The target is a DUF1801 domain-containing protein from Undibacterium.

Target sequence: MENRVEQFLQDLRLTNAVCYELVQALRQQILSASNSTDETVQEEIKYGGILFAVEQAFCGIFAYANHVSLEFGEGAGLPDQFGVLEGKGKFRRHIKLTTLADIKNKHVMHYIKLAYQGL

Starting nanobody, numbered sequentially along the chain: EVQLVESGGGLVQPGGSLRLSCAASRFTVLKSLMYWVRQAPGKGLEWVSEIIGPYGVTKYPDSVKGRFTISRDNAKNTLYLQMNSLRPEDTAVYYCAAQERPSFFEDDSQPKTYRGQGTLVTVSS

Folding the sequences together gives this model.
Amino acid sequence: MENRVEQFLQDLRLTNAVCYELVQALRQQILSASNSTDETVQEEIKYGGILFAVEQAFCGIFAYANHVSLEFGEGAGLPDQFGVLEGKGKFRRHIKLTTLADIKNKHVMHYIKLAYQGL
Amino acid sequence: EVQLVESGGGLVQPGGSLRLSCAASRFTVLKSLMYWVRQAPGKGLEWVSEIIGPYGVTKYPDSVKGRFTISRDNAKNTLYLQMNSLRPEDTAVYYCAAQERPSFFEDDSQPKTYRGQGTLVTVSS
């Protein structure tokens, strides 16, 4: 048993191949957030999804039956230039994705960078 | 050990302005949720502004929007509330407050919050 993230992804691939591809595409963008730094983004399975952290979590990916949610735990503190952050909670915001095109169309990398850089 | 100390309250005429300050110690204002609440005589606490995160995102209720401005000075570790166009109904004790940085999907069962002693603002002729 190598790690819980790989087990989660293997299970997702079998049960929901469309969301699996979205999760992997999002995951690669999130992991790339530290490419210009000496930091390594850590992955952890929590709350039924994948949390991404450098000492502190800055986002997470949650797969549902028909969509994937990219969650920002402190999303209320992110400037929402493109108006794509959803959520009515005090802190948490998310971006809902149903297709791979949503990654570009909803400016996902912009918000990942804001969340990472705001650590 | 965290301390928040408000200052700048006083008596001001309707239409006037006042700037409240909140000096923080053992607490970093830059990365926290900082906010102002007020308590008018005989009433409960009312949220009047907040600033959150390293980018300084702010929010205001409709009752003060356009008249109040929250800001911070990271070098002085100090939070401010600029109050303009003051009205008699703004009369209250104003408290500076902070909430510890939440963990991802944190249960809010017992978030640590800190609040100063308050500073009285009286808006009256």

All structures and changes in binding described here come from computation, not from experiment.

Problem: What does Y55W, in the binder's CDR2, do to predicted binding?

Solution: The mutant scores level with the starting design, which remains the parent. Tyr55 lies against target Leu78, Pro79, Leu114 and Gly118 and hydrogen-bonds to the backbones of Leu114 and Gly118. Tryptophan trades Leu78 for Gln117 and loses the Gly118 bond, yet either aromatic ring seems to suit this patch.

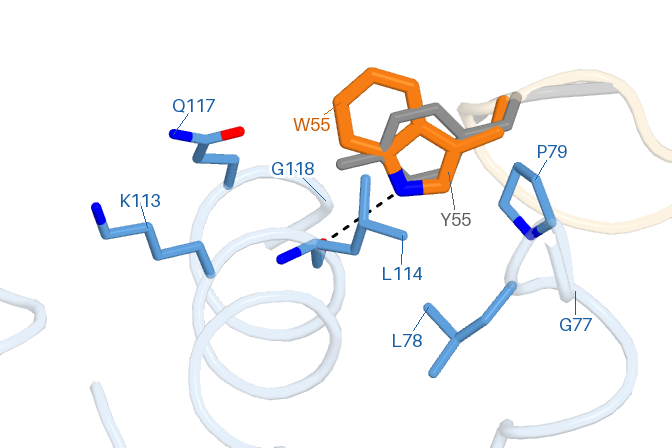
Y55W, with the old side chain gray, the new one orange and target residues including Pro79, Leu114 and Gly118 blue. Here and below, any dashes link polar atoms that lie close in one sampled model; the discussion ignores those that don't recur across predictions.

Problem: How does V57T, also in CDR2, compare with the parent?

Solution: It scores below the parent. Val57 touches target Gly77 and Pro79. Threonine puts a hydroxyl in place of a methyl, which may suit this nonpolar contact poorly, but the mutant cannot be placed reliably on the target.

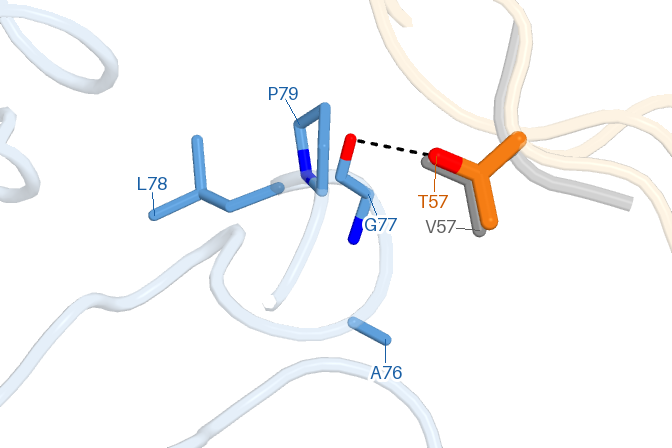
V57T beside target Ala76, Gly77, Leu78 and Pro79.

Problem: What follows from changing CDR3 with R101K+T113E?

Solution: The predicted effect is positive, and this mutant becomes the parent. Like arginine, Lys101 forms a hydrogen bond with target Gln56 and a salt bridge with Glu74, though it no longer packs against Gln56. Neither Thr113 nor Glu113 makes a lasting contact. The contacts do not explain the gain, and neither swap can take sole credit.

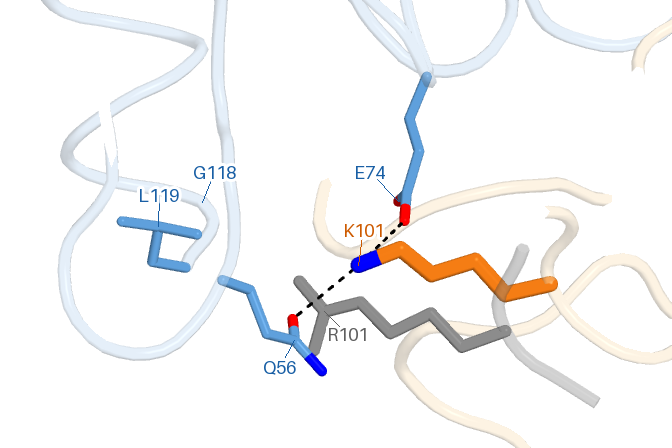
R101K near target Gln56 and Glu74.

Problem: How does K101R+D107Y, again in CDR3, fare?

Solution: The pair scores below the parent. Arg101 keeps the lysine's contacts. Asp107 touches target Phe91 and hydrogen-bonds to the Arg92 backbone, whereas Tyr107 rests against target Tyr47 instead. Losing that bond may matter, but the return to arginine could also contribute.

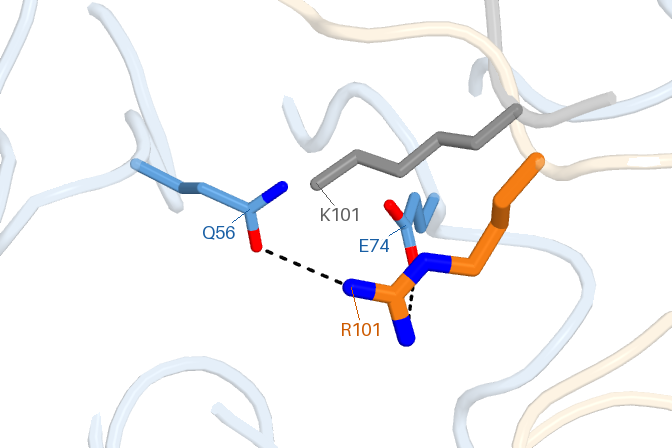
K101R with target Gln56 and Glu74.

Problem: What happens when F104T replaces a CDR3 ring with a small polar side chain?

Solution: The predicted effect is neutral, so the parent stays. Phe104 covers target Leu51, Ala57, Cys59, Glu71, Phe72 and Gly73, while Thr104 hydrogen-bonds to Tyr47. The binder's neighbouring Phe105 takes over Cys59, Phe72 and Gly73, which probably compensates for the missing ring.

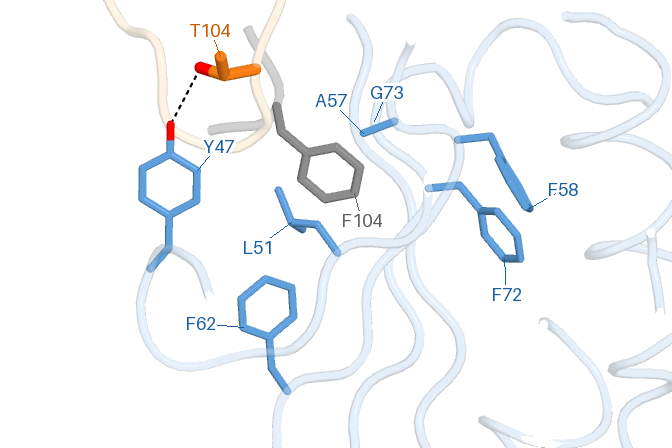
F104T among target Tyr47, Leu51, Ala57, Phe72 and Gly73.

Problem: Where do the adjacent CDR3 swaps S103W+F104V leave the design?

Solution: Their predicted effect is negative. Ser103 has no stable partner on the target, while Phe104 covers the patch around target Leu51 and Cys59. Added bulk at 103 or a branched residue at 104 could disturb the loop, but there is no dependable model of this complex to check.

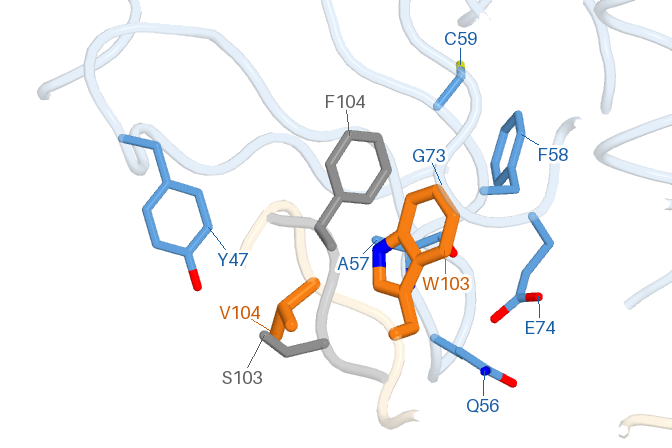
S103W+F104V near target Tyr47, Gln56, Ala57 and Cys59.

Problem: What does shortening a polar CDR3 side chain with Q99S do?

Solution: This mutant scores above the parent and replaces it. Gln99 only leans on target Lys90, whereas Ser99 hydrogen-bonds to it. The binder's Glu113, introduced earlier, now forms a salt bridge with the same lysine. The smaller serine plausibly lets Lys90 settle between a hydroxyl and a carboxylate.

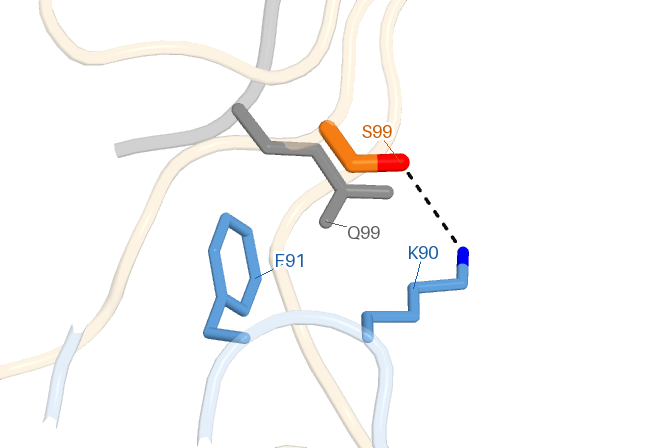
Q99S beside target Lys90 and Phe91.

Problem: How do the more polar CDR3 rings of F104H+F105Y perform?

Solution: They score about even with the parent and are not kept. His104 has no persistent contact with the target. Tyr105 retains target Leu51, adds Ala57 and makes a backbone hydrogen bond to Tyr47, but leaves Phe62 and Arg92. The binder also loses the salt bridge from Lys101 to target Glu74 and the contact from Pro102 to target Phe91. The contacts do not explain why this costs so little.

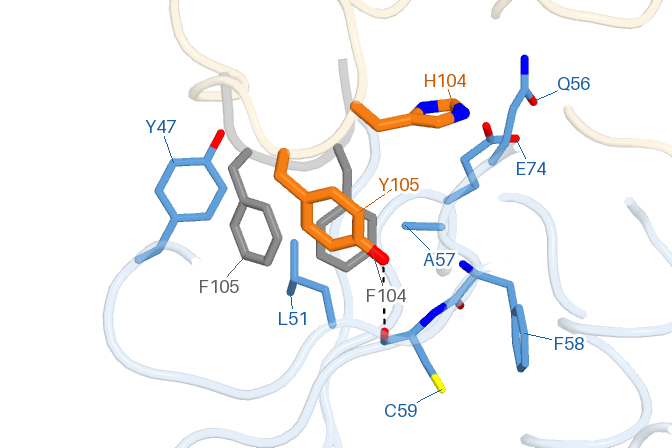
F104H+F105Y with target Tyr47, Leu51, Ala57 and Glu74.

Problem: What comes of S99Q+K101R, which returns both CDR3 positions to their starting residues?

Solution: The mutant scores below the parent. Gln99 touches target Lys90 and Phe91 but lacks serine's hydrogen bond. Arg101 keeps the salt bridge to target Glu74 and leaves Phe91, while binder Lys31 gains a bond to the backbone of target Leu119. Given the result for Q99S alone, losing serine probably explains at least part of the drop.

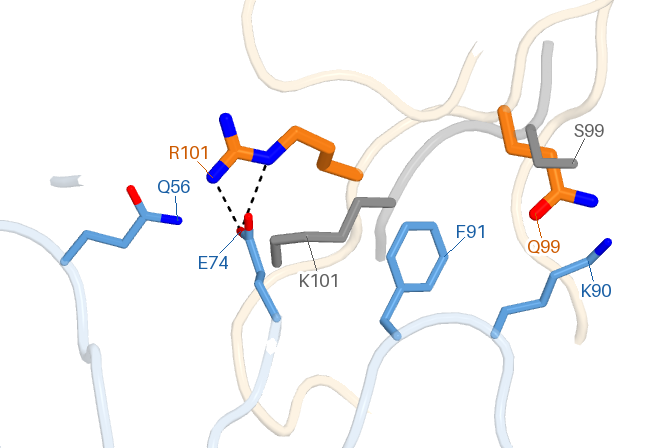
S99Q+K101R near target Gln56, Glu74, Lys90 and Phe91.

Problem: What is the effect of F105Y by itself?

Solution: Predicted binding is essentially unchanged, and Phe105 stays. Phenylalanine contacts target Tyr47, Leu51, Phe62 and Arg92, of which tyrosine keeps only Tyr47. Binder Lys101 leaves target Glu74 and sits near the like-charged Arg92, and binder Pro102 loses Phe91. Again, the apparent losses do not show in the outcome.

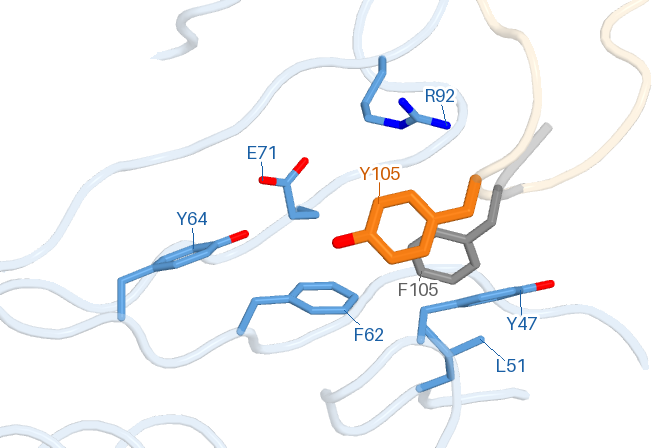
F105Y among target Tyr47, Leu51, Phe62 and Arg92.

Problem: How does G53E+K101V, spanning CDR2 and CDR3, turn out?

Solution: The predicted effect is strongly negative. In the parent, Gly53 just grazes target Gly77, and Lys101 pairs with target Glu74 while touching Phe91. Glutamate may crowd the CDR2 loop, and valine cannot form a salt bridge. Both explanations are tentative because the mutant's placement is uncertain.

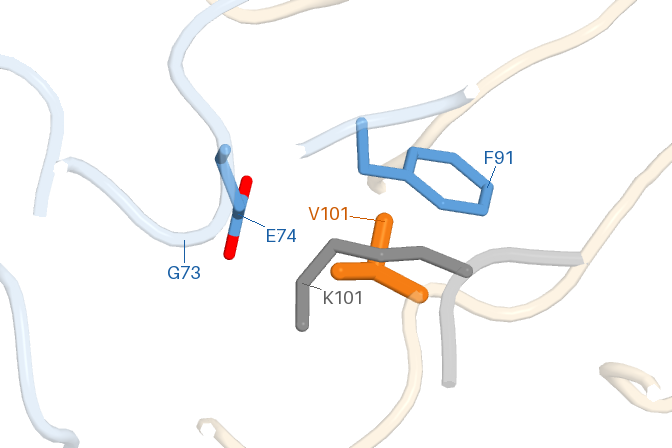
K101V beside target Gly73, Glu74 and Phe91.

Problem: What happens when I52H puts a polar ring into CDR2?

Solution: The mutant scores above the parent and is carried forward. His52 preserves isoleucine's contacts with target Ala76, Gly77 and Phe91 and adds a hydrogen bond to Glu74. Histidine appears to fit because it both fills the space and offers a donor to the nearby acid.

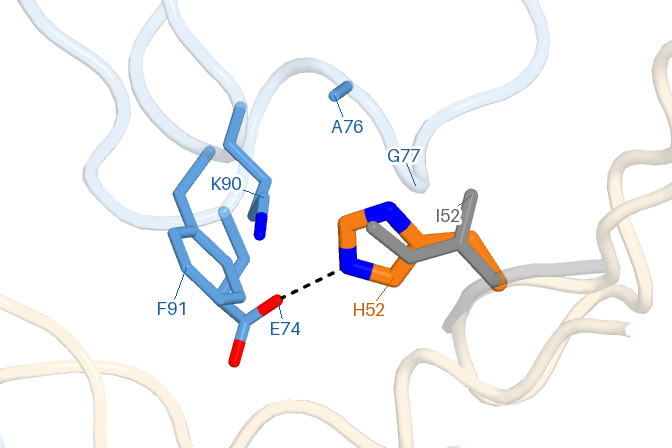
I52H with target Glu74, Ala76, Gly77 and Phe91.

Problem: What results from trimming side chains in CDR2 and CDR3 with H52G+S99A?

Solution: Together they have a negative predicted effect. Gly52 retains only a faint contact with target Gly77. Ala99 touches target Phe91 but has no hydroxyl for Lys90, which now lies against binder Pro111. Lost packing and hydrogen bonds are the likely cause, though each swap's share is unknown.

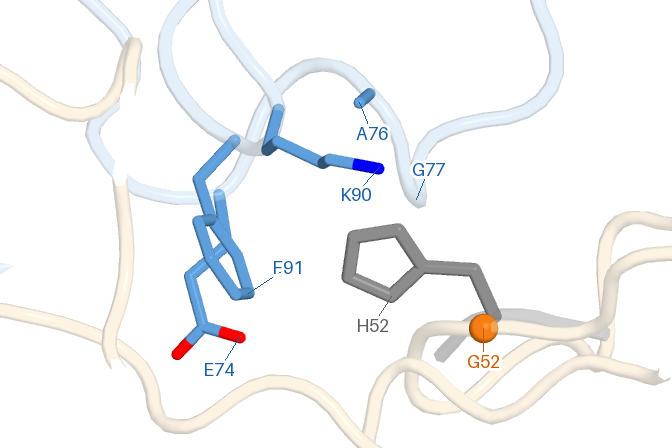
H52G near target Glu74, Ala76, Gly77 and Phe91.

Problem: Where does Y55K+K101G, in CDR2 and CDR3, stand against the parent?

Solution: It scores far below. The swaps remove the ring lying on target Leu78, Pro79, Leu114 and Gly118, along with the lysine that touches target Glu74 and Phe91. A flexible, charged residue is probably a poor substitute for Tyr55, but no trustworthy structure emerges, and glycine may also loosen CDR3.

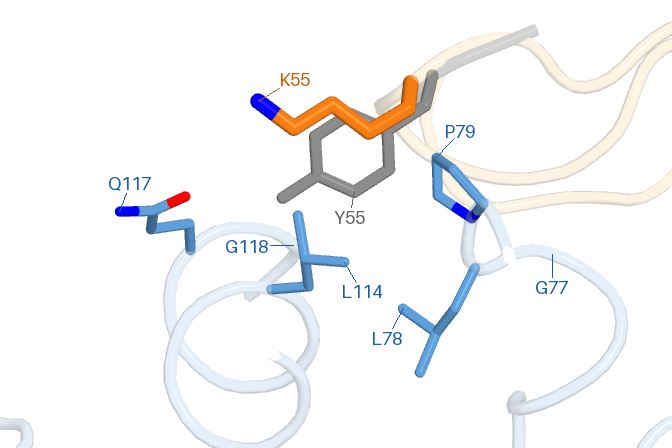
Y55K beside target Leu78, Pro79, Leu114 and Gly118.

Problem: How does the design respond to Y55M+F104E, in the same two loops?

Solution: The predicted effect is large and negative. Met55 still reaches target Pro79 and Leu114 but makes none of tyrosine's hydrogen bonds. Glu104 leaves the patch around target Leu51 for a salt bridge with Lys46 and a hydrogen bond with Tyr47, and binder Asp108 meets target Gly89. These gains apparently cannot offset what the rings provide, although neither swap is tested alone.

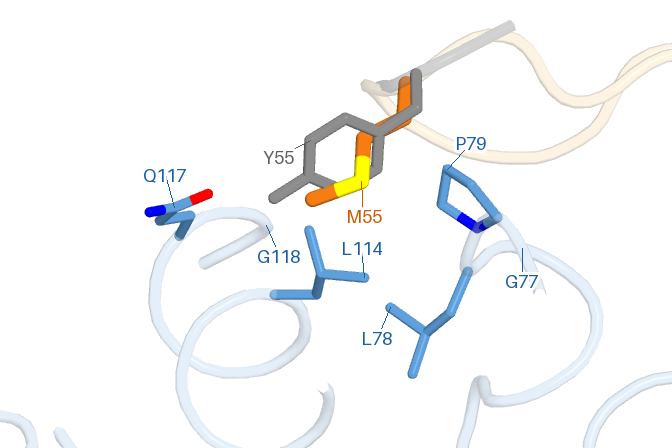
Y55M near target Pro79, Leu114 and Gly118.

Problem: What does K31R+P102D, in CDR1 and CDR3, change?

Solution: The mutant roughly ties with the parent, which is retained. Lys31 hydrogen-bonds to the backbone of target Leu119. Arg31 instead lies against that residue and bonds to target Gln56 and the Gly118 backbone. Asp102 gives up proline's contact with target Phe91. The swaps may offset each other, or both may matter little.

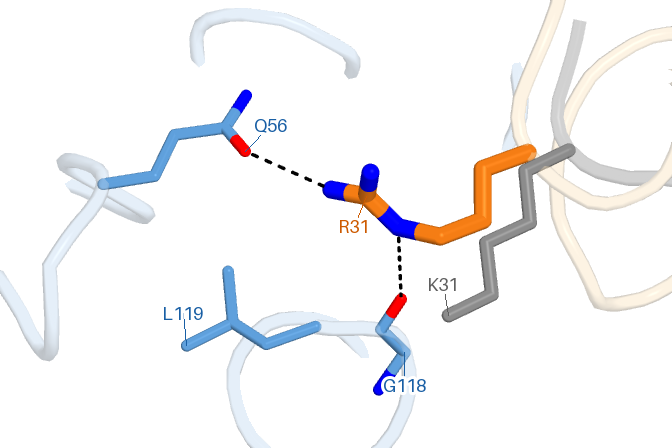
K31R with target Gln56, Gly118 and Leu119.

Problem: How does S32A+F104P, also in CDR1 and CDR3, compare?

Solution: Its predicted effect is positive, making it the new parent. Residue 32 has no consistent target contact as either serine or alanine. Pro104 keeps only target Gly73 from phenylalanine's broad footprint, and binder Lys101 stops packing against Glu74, but binder Phe105 gains a backbone hydrogen bond with target Arg92. Proline may hold the loop in a favorable shape, though an effect of Ala32 cannot be excluded.

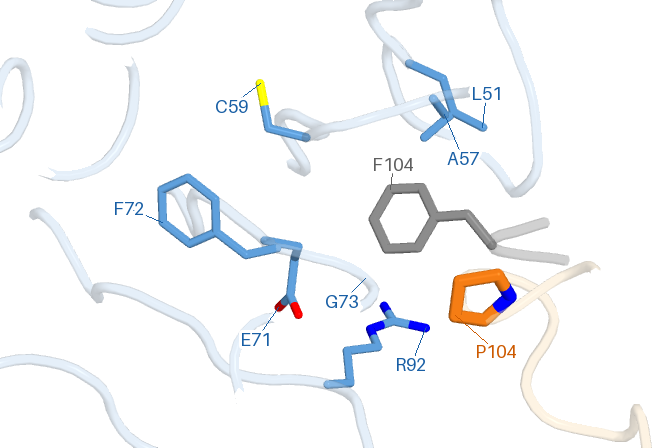
F104P among target Leu51, Cys59, Gly73 and Arg92.

Problem: What does H52I, restoring the CDR2 isoleucine, do in this parent?

Solution: It scores below the parent, so His52 stays. Isoleucine still contacts target Ala76, Gly77 and Phe91 but cannot hydrogen-bond to Glu74. Elsewhere, binder Pro104 gains target Gln56, while binder Tyr55 and Phe105 lose target Leu78 and Phe62, respectively. The result mirrors I52H and supports the inference that the bond to Glu74 is useful.

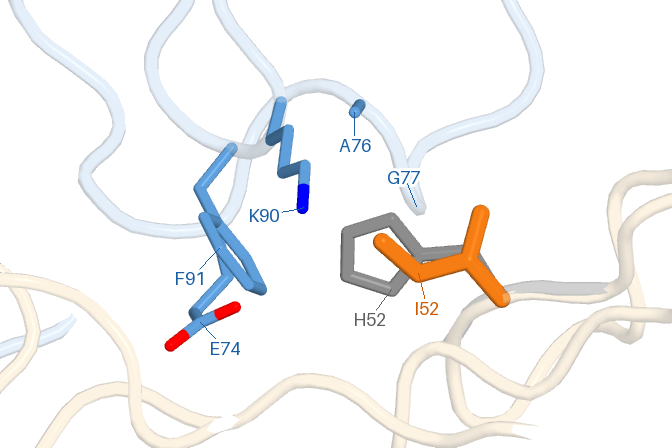
H52I beside target Glu74, Ala76, Gly77 and Phe91.

The best design carries S32A+I52H+Q99S+R101K+F104P+T113E. It scores far above the start in predicted binding, and its interface is modelled with confidence.

Final sequence: EVQLVESGGGLVQPGGSLRLSCAASRFTVLKALMYWVRQAPGKGLEWVSEIHGPYGVTKYPDSVKGRFTISRDNAKNTLYLQMNSLRPEDTAVYYCAASEKPSPFEDDSQPKEYRGQGTLVTVSS

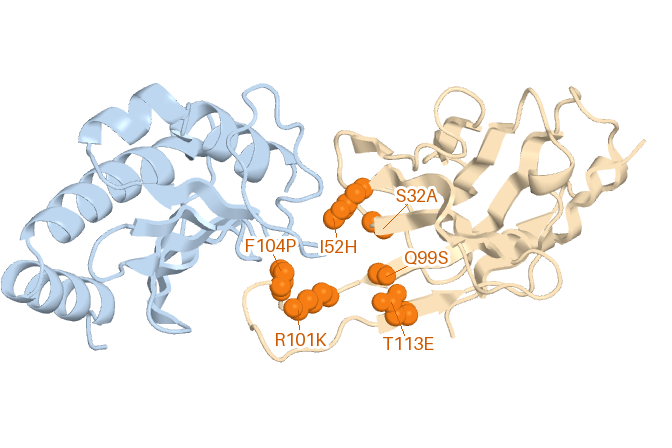
The whole final complex, with the target pale blue, the binder pale orange and side chains that differ from the start as orange spheres.

In CDR2, the predictions favor histidine at 52, which lies against target Ala76, Gly77 and Phe91 while bonding to Glu74. Position 55 suits an aromatic hydrogen-bond donor, tyrosine or tryptophan, over target Pro79, Leu114 and Gly118, and position 57 prefers valine to threonine.

In CDR3, they favor serine at 99 to bond with target Lys90, which also pairs with binder Glu113. Lysine at 101 is preferred in every comparison, though never tested alone. Position 104 needs no ring: threonine is tolerated, and proline is favored together with Ala32. Binder Phe105 then covers the largely hydrophobic target surface around Tyr47, Leu51, Cys59 and Phe62, while binder Asp107 forms a salt bridge with target Arg92.

The predictions argue against removing the hydrogen-bonding groups at 52 and 99, and against S103W+F104V and K101R+D107Y. Most of all, they disfavor G53E+K101V and the paired swaps that leave binder position 55 without an aromatic ring.